# Fitting a minibinder to a CheW-like domain

How do you cover an oily patch that has charges around its rim? This site, on a CheW-like domain-containing protein from Gammaproteobacteria, mixes nonpolar strand and loop residues with arginines and aspartates. A binder has to shield the former from water without stranding the latter.

The target: MSSNASAAYIKLAEYNQRCREQAKDLPMQQDAVSYWSGVGFVLDGKKYVAPLDEVSEILSVPAYTRIPGARSWMKGVANVRGRLMTVMDLSGFLEKSSPVQEKRRRLLVLDQDDLYTGMAVDEVLGMQHFPIDEFVESLPVSDTSVTNFVRGAYRREGEYWSVFSLTRLAEDPRFMQVARTG

The starting 71-residue minibinder: SLEEELEKIIKKFRKNMKLVGQILFVLENYLESEDKDESDEEVKAFVNFVKNFVKQATKDFPEELEEALSQ

The predicted pose of the binder on its target:
């Protein structure tokens, strides 16, 4: 039987009745706001947030093996729990330098069907939550090196957090051009 | 057959790592270049990494595959 289906209907009706009764007695929630979540990080002294669904994990920079003939931003390869991960320097890819020692940087890991790559950033600020209505699509981007990867920004407490898409980065033609040209 | 097991390992290696194919291409171009150095420590380290990674991946395969890799 689907006596569970009948019981579910009965419970739904009871829940609706309880909600109506409790709503009369409880204070209204004043900030019923939908939130967007991402992983905060710092690059070149600026704050960014990567969409949560684009970051599979956050790692310390592992011991990696350099790749002969590769561009400097393609740092190397590492065996991470039996998987071959590429390690890249996001600052170097954007033609910037980082003042942070490599061992103190963290990787934002992108894990897609054909990619398993760790992108080194200056600092990881952890999970960040923003009210969805604080999103701004048109924000002056002073740094042209990131323009193609920024989808807008969230304003919070007088500060803007640019939304940096790791998937757009991985779709950039330069991302697959790892060979040093001469 | 032993060749079939090697191909399965290589496909596993390539399927999940789109950039791995480009990296191997870069290594091939370097080794064919006039600038290569046969004693290059970076090349030696990379070859050792690949060898060890493949060896780790074969722990679930027959002994004859281990022999083929040791030649």
């Amino acid at each position: 039987m689907s006596s569970n289906a009948s019981a579910a209907y009965i419970k739904l009706a009871e829940y609706n009745q309880r909600c109506r009764e409790q709503a009369k007695d409880l204070p209204m929630q004043q900030d019923a706001v939908s939130y967007w979540s991402g992983v905060g990080f710092v690059l070149d002294g600026k704050k960014y947030v990567a969409p949560l669904d684009e970051v599979s994990e956050i790692l310390s920079v592992p011991a990696y093996t350099r790749i002969p003939g590769a561009r400097s931003w393609m740092k190397g390869v590492a065996n991470v729990r039996g998987r071959l991960m590429t390690v890249m320097d996001l600052s170097g890819f954007l033609e910037k330098s980082s003042p942070v020692q490599e061992k103190r940087r963290r990787l934002l890991v992108l894990d897609q069907d054909d990619l398993y790559t760790g992108m080194a950033v200056d600092e990881v600020l952890g999970m960040q939550h923003f009210p969805i209505d604080e999103f701004v699509e048109s924000l002056p981007v002073s740094d042209t090196s990131v323009t193609n990867f920024v989808r807008g920004a969230y304003r919070r407490e007088g500060e803007y957090w640019s939304v940096f898409s790791l998937t757009r980065l991985a779709e950039d033609p330069r991302f697959m051009q790892v060979a040093r040209t001469g | 057959s032993l060749e079939e097991e090697l191909e399965k390992i290589i496909k596993k290696f390539r399927k999940n790592m789109k950039l791995v194919g480009q990296i191997l291409f870069v290594l091939e171009n370097y080794l064919e270049s006039e600038d290569k150095d046969e004693s290059d420590e970076e090349v030696k380290a990379f070859v050792n990494f690949v060898k060890n990674f493949v060896k780790q991946a074969t722990k679930d395969f027959p002994e004859e595959l281990e022999e083929a890799l040791s030649q």

The binder presents two helices joined by a loop. Each mutant is compared with the working design, the best so far, and residues belong to the binder unless labelled as the target's. All structures and binding changes here are computed, and none has been checked by measurement.

## Asp35→Glu

Does Asp35→Glu help or hurt?

Result: Neither, by prediction. This loop position makes no steady target contact with either acid, so the extra methylene has little to act on. Asp35 stays.

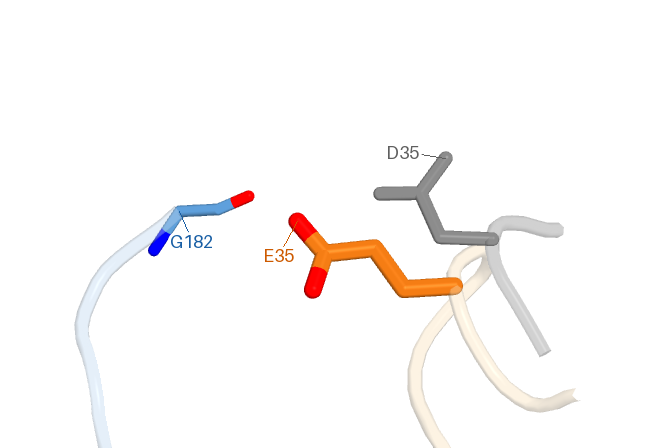
Asp35→Glu with target Gly182, showing the old side chain in gray, the new in orange and the target in blue. These views use one predicted model apiece and draw its polar contacts as dashes; only those that persist from model to model count as bonds in the text.

## Val43→Thr

Would ordering Val43→Thr give me a better binder?

Result: No, a computationally equivalent one. Val43, on helix 2, rests against target Pro68, which the similarly shaped but more polar threonine only grazes. Met17 and Leu27 also lose contacts, at no evident cost. Val43 stays.

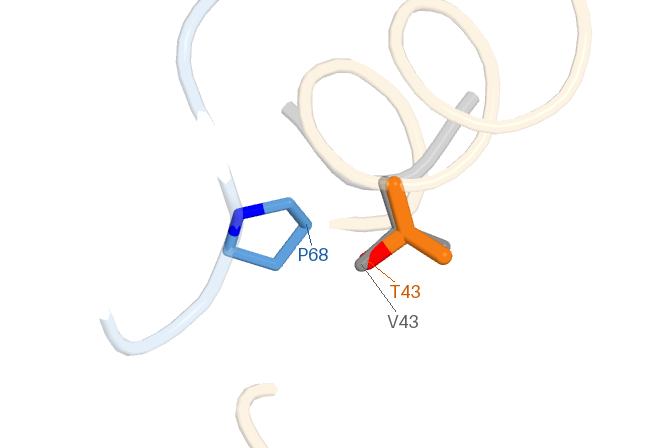
Val43→Thr with target Pro68.

## Lys15→Gln/Phe25→Gly/Val26→Ile/Glu38→Tyr

Is this set a good idea or a bad one for binding?

Result: Good idea; predicted affinity rises. On helix 1, Lys15 only brushed target Asp114, whereas Gln15 hydrogen-bonds to target Arg83, a plausible advantage of a neutral amide beside a positive charge. Ile26 keeps valine's contacts with target Gly69, Ala70, Val178 and Ala179. Gly25 and loop residue Tyr38, whose predecessors had no steady contact, skim target Ala179 and Arg180 respectively.

The pose also shifts, so no single edit can take the credit. All four enter the working design.

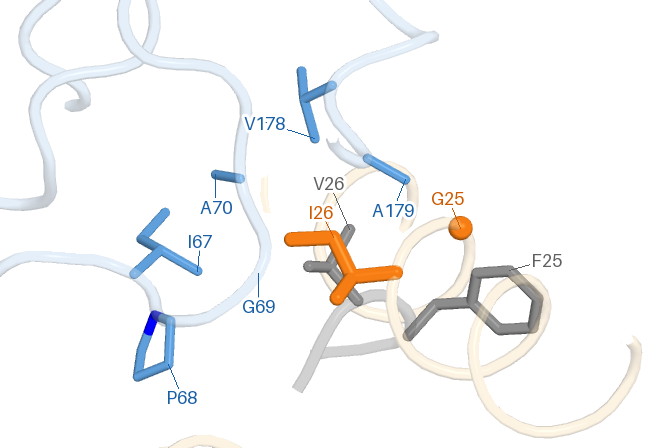
Val26→Ile and Phe25→Gly with target Ile67 through Ala70, Val178 and Ala179.

## Gly21→Tyr/Asp37→Phe/Glu42→Asp/Ala45→Asp

Do these edits leave binding better or worse?

Result: Far worse in the prediction, with no reliable pose. In the working design, Gly21 grazes target Met176, Asp37 touches target Gly182, Glu42 pairs with target Arg180, and Ala45 sits on target Pro68. The new rings may crowd the interface, a shorter acid may miss the arginine, and a charge may suit proline poorly. None is kept.

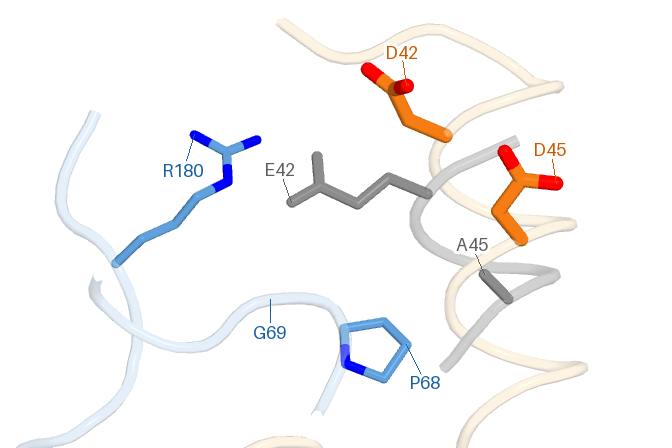
Glu42→Asp and Ala45→Asp, laid onto the earlier pose, with target Pro68, Gly69 and Arg180.

## Arg14→His/Gln22→Ile/Glu42→Ala/Ala45→Leu

Should this combination be avoided?

Result: Yes, predicted binding drops steeply, and the docking becomes uncertain. Ile22 cannot supply Gln22's hydrogen bond to the target Phe175 backbone, nor Ala42 the salt bridge to target Arg180. Leu45 adds bulk where alanine met target Pro68, while Arg14 was only skirting target Asp113 and Asp114. The blame cannot be divided, and the set is dropped.

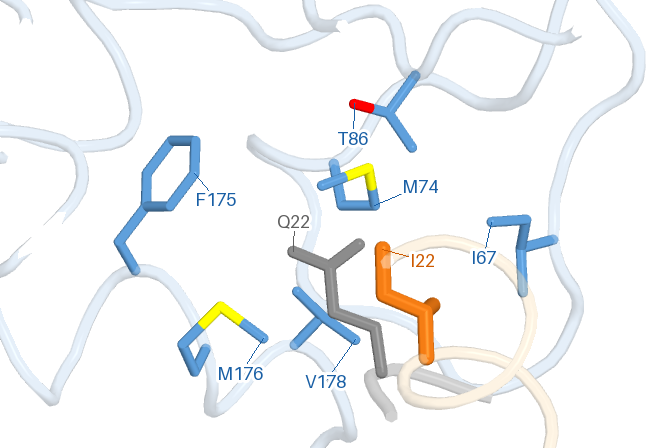
Gln22→Ile with target Ile67, Met74, Thr86, Phe175, Met176 and Val178.

## Met17→Phe/Tyr38→Ala/Glu42→Asn/Phe49→Arg

Is binding diminished in this mutant?

Result: Yes, greatly, according to the prediction, which finds no dependable pose. Met17 and Tyr38 had only glancing contacts. But Asn42 removes the charge facing target Arg180, and Arg49 puts a charge where phenylalanine covered target Thr65, Ile67 and Pro68. Either could be costly. The working design stands.

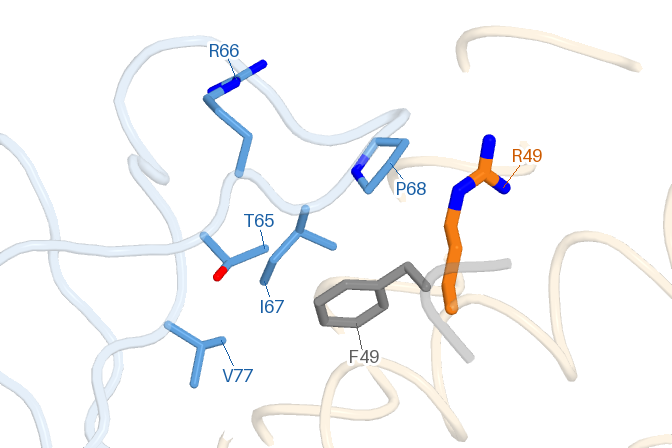
Phe49→Arg, laid onto the earlier pose, with target Thr65 through Pro68 and Val77.

## Gln22→Phe

Does Gln22→Phe help or hurt?

Result: It hurts predicted binding badly, leaving no trustworthy pose. Gln22, on helix 1, lies against target Met176 and Val178 while hydrogen-bonding to the target Phe175 backbone. Phenylalanine, like isoleucine earlier, cannot make that bond, which suggests that this spot needs a polar tip. Gln22 stays.

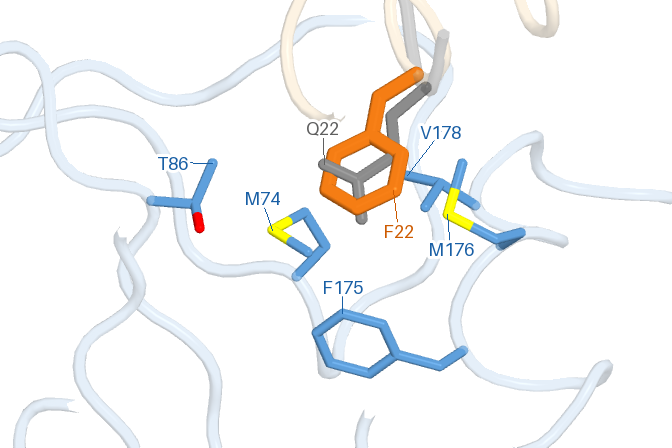
Gln22→Phe with target Met74, Thr86, Phe175, Met176 and Val178.

## Val20→Ala

Would ordering Val20→Ala give me a better binder?

Result: Yes, a better one by prediction. Neither residue steadily touches the target, so the effect is probably indirect, perhaps through alanine's preference for helices. Elsewhere, Lys11 gains a salt bridge to target Asp111 but nears the like-charged target Arg83, and Lys18 loses a backbone hydrogen bond to target Asp114. Ala20 is carried forward.

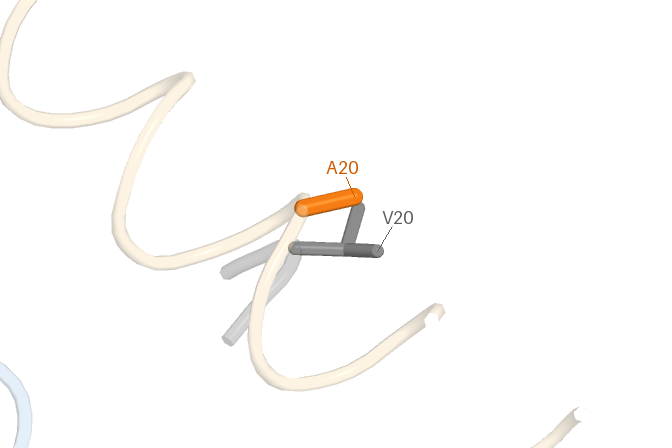
Val20→Ala, with no target residue close enough to draw.

## Gln15→Asp/Leu19→Trp/Asn29→Tyr/Glu42→Lys

Good idea or bad idea for binding?

Result: Bad idea; modelled binding falls sharply, and no convincing pose emerges. Gln15 was hydrogen-bonding to target Arg83, Asp111 and the Gln112 backbone, and aspartate may be repelled by the acids there. Large rings replace Leu19, against target Val77 and Thr86, and Asn29, bonded to the target Arg180 backbone. Lys42 reverses the charge facing that arginine. All are suspects, and none is kept.

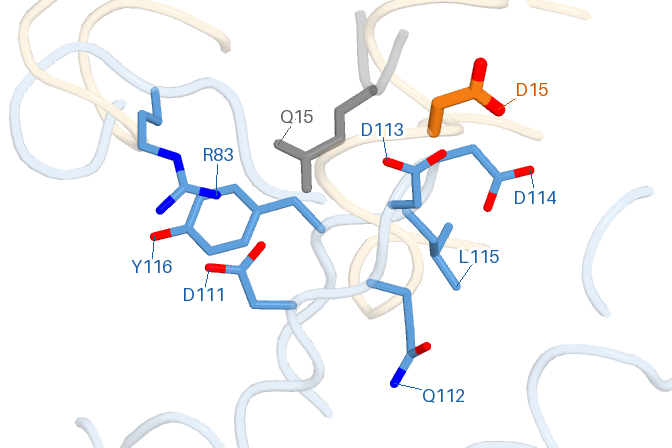
Gln15→Asp, laid onto the earlier pose, with target Arg83 and Asp111 through Tyr116.

## Phe46→Ala

Does Phe46→Ala leave binding better or worse?

Result: Far better, as computed. Phe46, on helix 2, pressed on target Pro68, whereas alanine just skims target Thr65 through Pro68. The pose shifts. Lys11 leaves target Arg83 and Asp111, and Lys12 loses a hydrogen bond, but Asn16 now bonds to the target backbone at Gly82 and Leu84, and Gln15 at target Asp113.

The ring may have been propping the binder away from a better fit. This mutant becomes the working design.

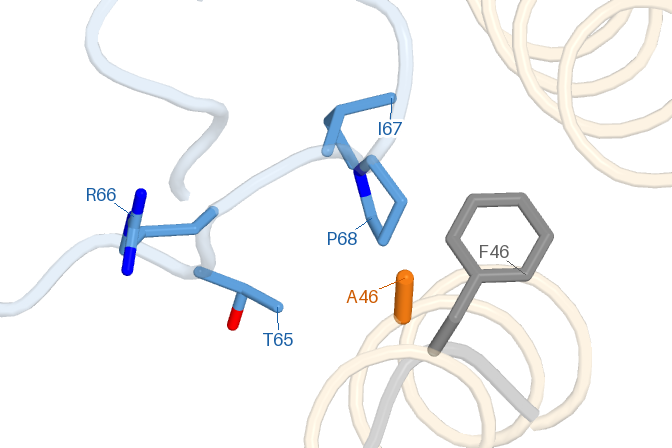
Phe46→Ala, with the old binder laid onto the new pose, beside target Thr65 through Pro68.

## Tyr38→Gln

Should Tyr38→Gln be avoided?

Result: Yes, expected binding drops a long way. Tyr38 now hydrogen-bonds to target Arg66 and lies against it and target Pro68. Glutamine keeps these contacts and even adds a backbone hydrogen bond, so the contacts do not explain the loss. A broad, rigid ring may simply cover these residues better. Tyr38 stays.

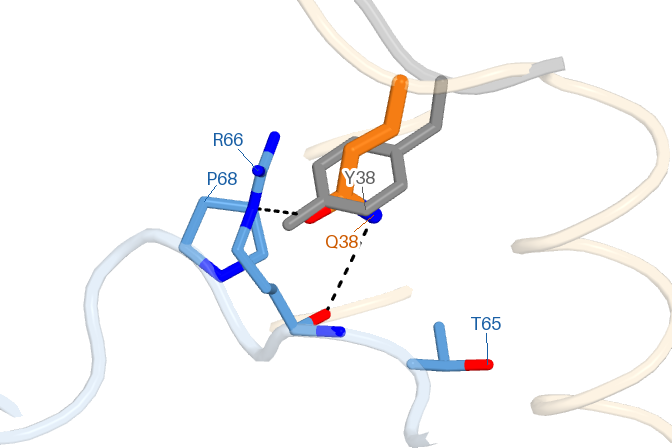
Tyr38→Gln, with the old binder laid onto the new pose, beside target Thr65, Arg66 and Pro68.

## Ala45→Thr

Is binding diminished in the Ala45→Thr mutant?

Result: No, predicted binding is essentially unchanged. Both side chains only brush target Thr65, so in this pose there seems to be room for a small addition but no reward. Ala45 stays.

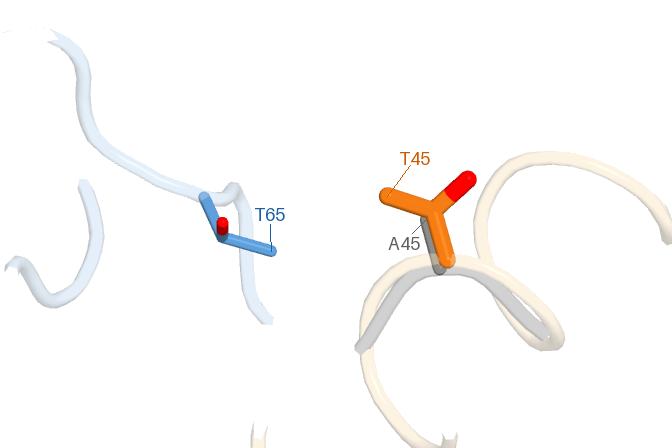
Ala45→Thr with target Thr65.

## Leu19→Ile/Ala20→Thr/Ile26→Leu/Leu27→Phe

Do these edits help or hurt?

Result: They hurt severely in the prediction, which cannot place the binder with confidence. Leu19 rested on target Leu84, which Ala20 grazed, while Ile26 and Leu27 both met target Ile67. The swaps look mild, but together they reshape helix 1's nonpolar face, and branching near the backbone at 19 and 20 may strain the helix. The set is discarded.

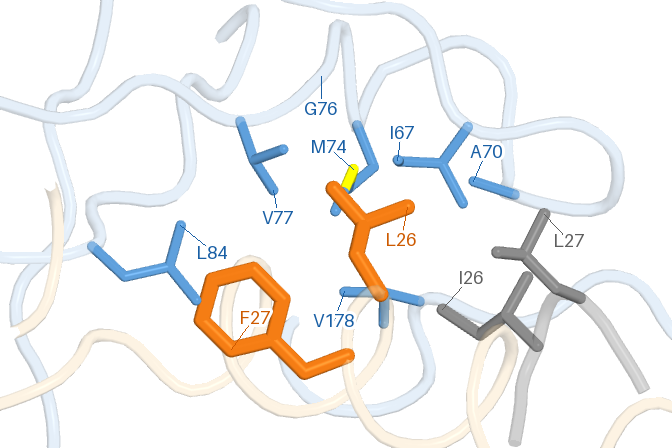
Ile26→Leu and Leu27→Phe, laid onto the earlier pose, with target residues including Ile67, Ala70, Val77, Leu84 and Val178.

## Lys12→Arg/Ala20→Ser/Tyr30→His/Phe53→Leu

Would ordering this mutant give me a better binder?

Result: No, a much worse one, as modelled. Phe53 spanned target Asn79, Gly82, Arg83 and Leu84, but leucine reaches only the last. His30 keeps target Pro68 and loses target Gly69, Arg12 brings its charge close to target Arg83, and Ser20 grazes target Leu84 as alanine did. Lost coverage and repulsion may outweigh new bonds from Lys11 and Gln15 to target Asp111. Nothing is kept.

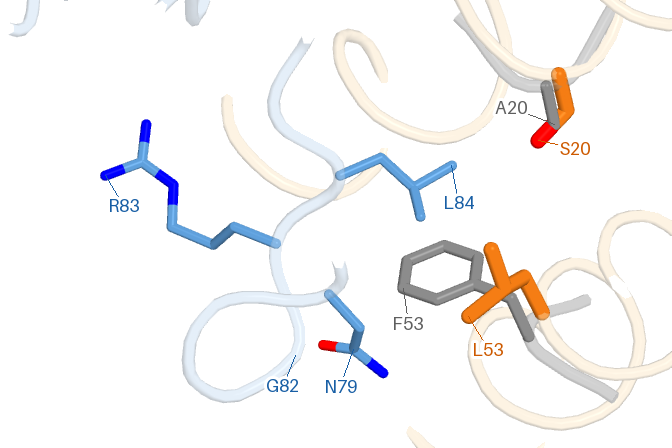
Phe53→Leu and Ala20→Ser with target Asn79, Gly82, Arg83 and Leu84.

## Ile26→Val/Leu27→Phe/Phe49→Tyr/Phe53→His

Is this combination a good idea or a bad one?

Result: Bad idea; computed affinity falls heavily. Val26 keeps isoleucine's contacts, but Phe27 loses target Ile67. Tyr49 hydrogen-bonds to the target Asn79 backbone yet gives up target Ala78 and Leu84, and His53 retains only target Leu84. Ile23 also slips off that leucine. Thinner nonpolar coverage is a likely cause, and the working design stands.

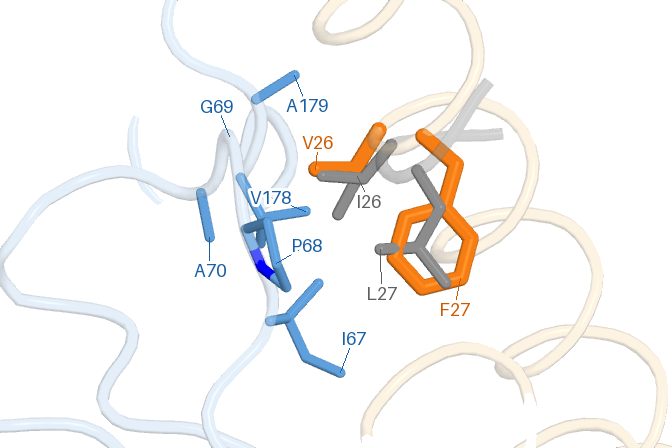
Ile26→Val and Leu27→Phe with target Ile67 through Ala70, Val178 and Ala179.

## Lys12→Asp/Tyr38→Ile/Glu42→Tyr/Ala46→Leu

Do these edits leave binding better or worse?

Result: Worse, by prediction. Asp12 gains a salt bridge to target Arg83, but Tyr42 trades glutamate's salt bridge to target Arg66 for packing, and Ile38 loses tyrosine's hold on the target. Leu46 presses on target Thr65, Ile67 and Pro68, while Ile23 and Leu27 lose contacts. Bulk at 46 may again be acting as a prop, though this mutant cannot isolate that. It is not adopted.

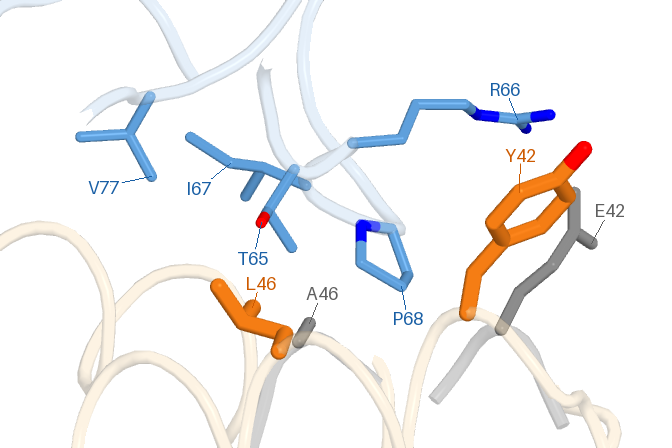
Ala46→Leu and Glu42→Tyr with target Thr65 through Pro68 and Val77.

## What this target wants

The best design carries Lys15→Gln/Val20→Ala/Phe25→Gly/Val26→Ile/Glu38→Tyr/Phe46→Ala. It is predicted to bind far better than the start, with a confidently modelled interface.

Its sequence: SLEEELEKIIKKFRQNMKLAGQILGILENYLESEDKDYSDEEVKAAVNFVKNFVKQATKDFPEELEEALSQ

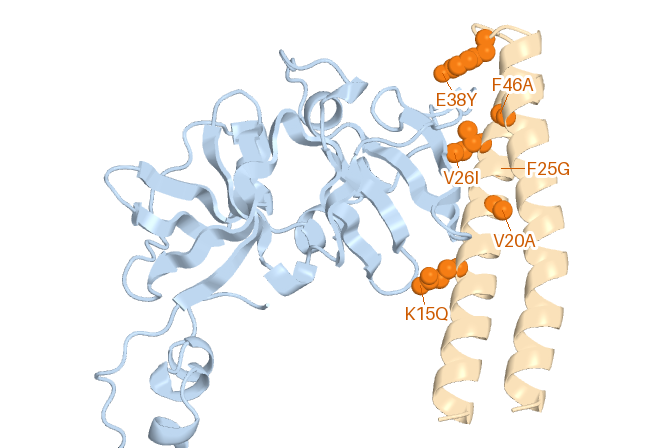
The final complex, with the target pale blue, the binder pale orange and side chains that differ from the start as orange spheres.

The predictions favor a nonpolar core, with aliphatic Leu19, Ile23, Ile26 and Leu27 covering target Ile67, Val77, Leu84 and Val178 between them. Phe49 and Phe53 lie across the target's strands, and Tyr30 and Val43 meet target Pro68. Around the core, they favor amides at 15 and 16 that bond to the target backbone, and opposite charges: Lys18 with target Asp114, Asp37 with target Arg180, and Glu42 with target Arg66. Much of this rests on modelled contacts and grouped edits.

The single edits speak most clearly. They favor alanine at 20 and 46, tyrosine at 38 and, in the earlier pose where it was tested, glutamine at 22. Small changes at 35, 43 and 45 look neutral. The predictions argue against phenylalanine at 22 or 46 and glutamine at 38 and, less directly, against replacing Glu42, Phe49 or Phe53.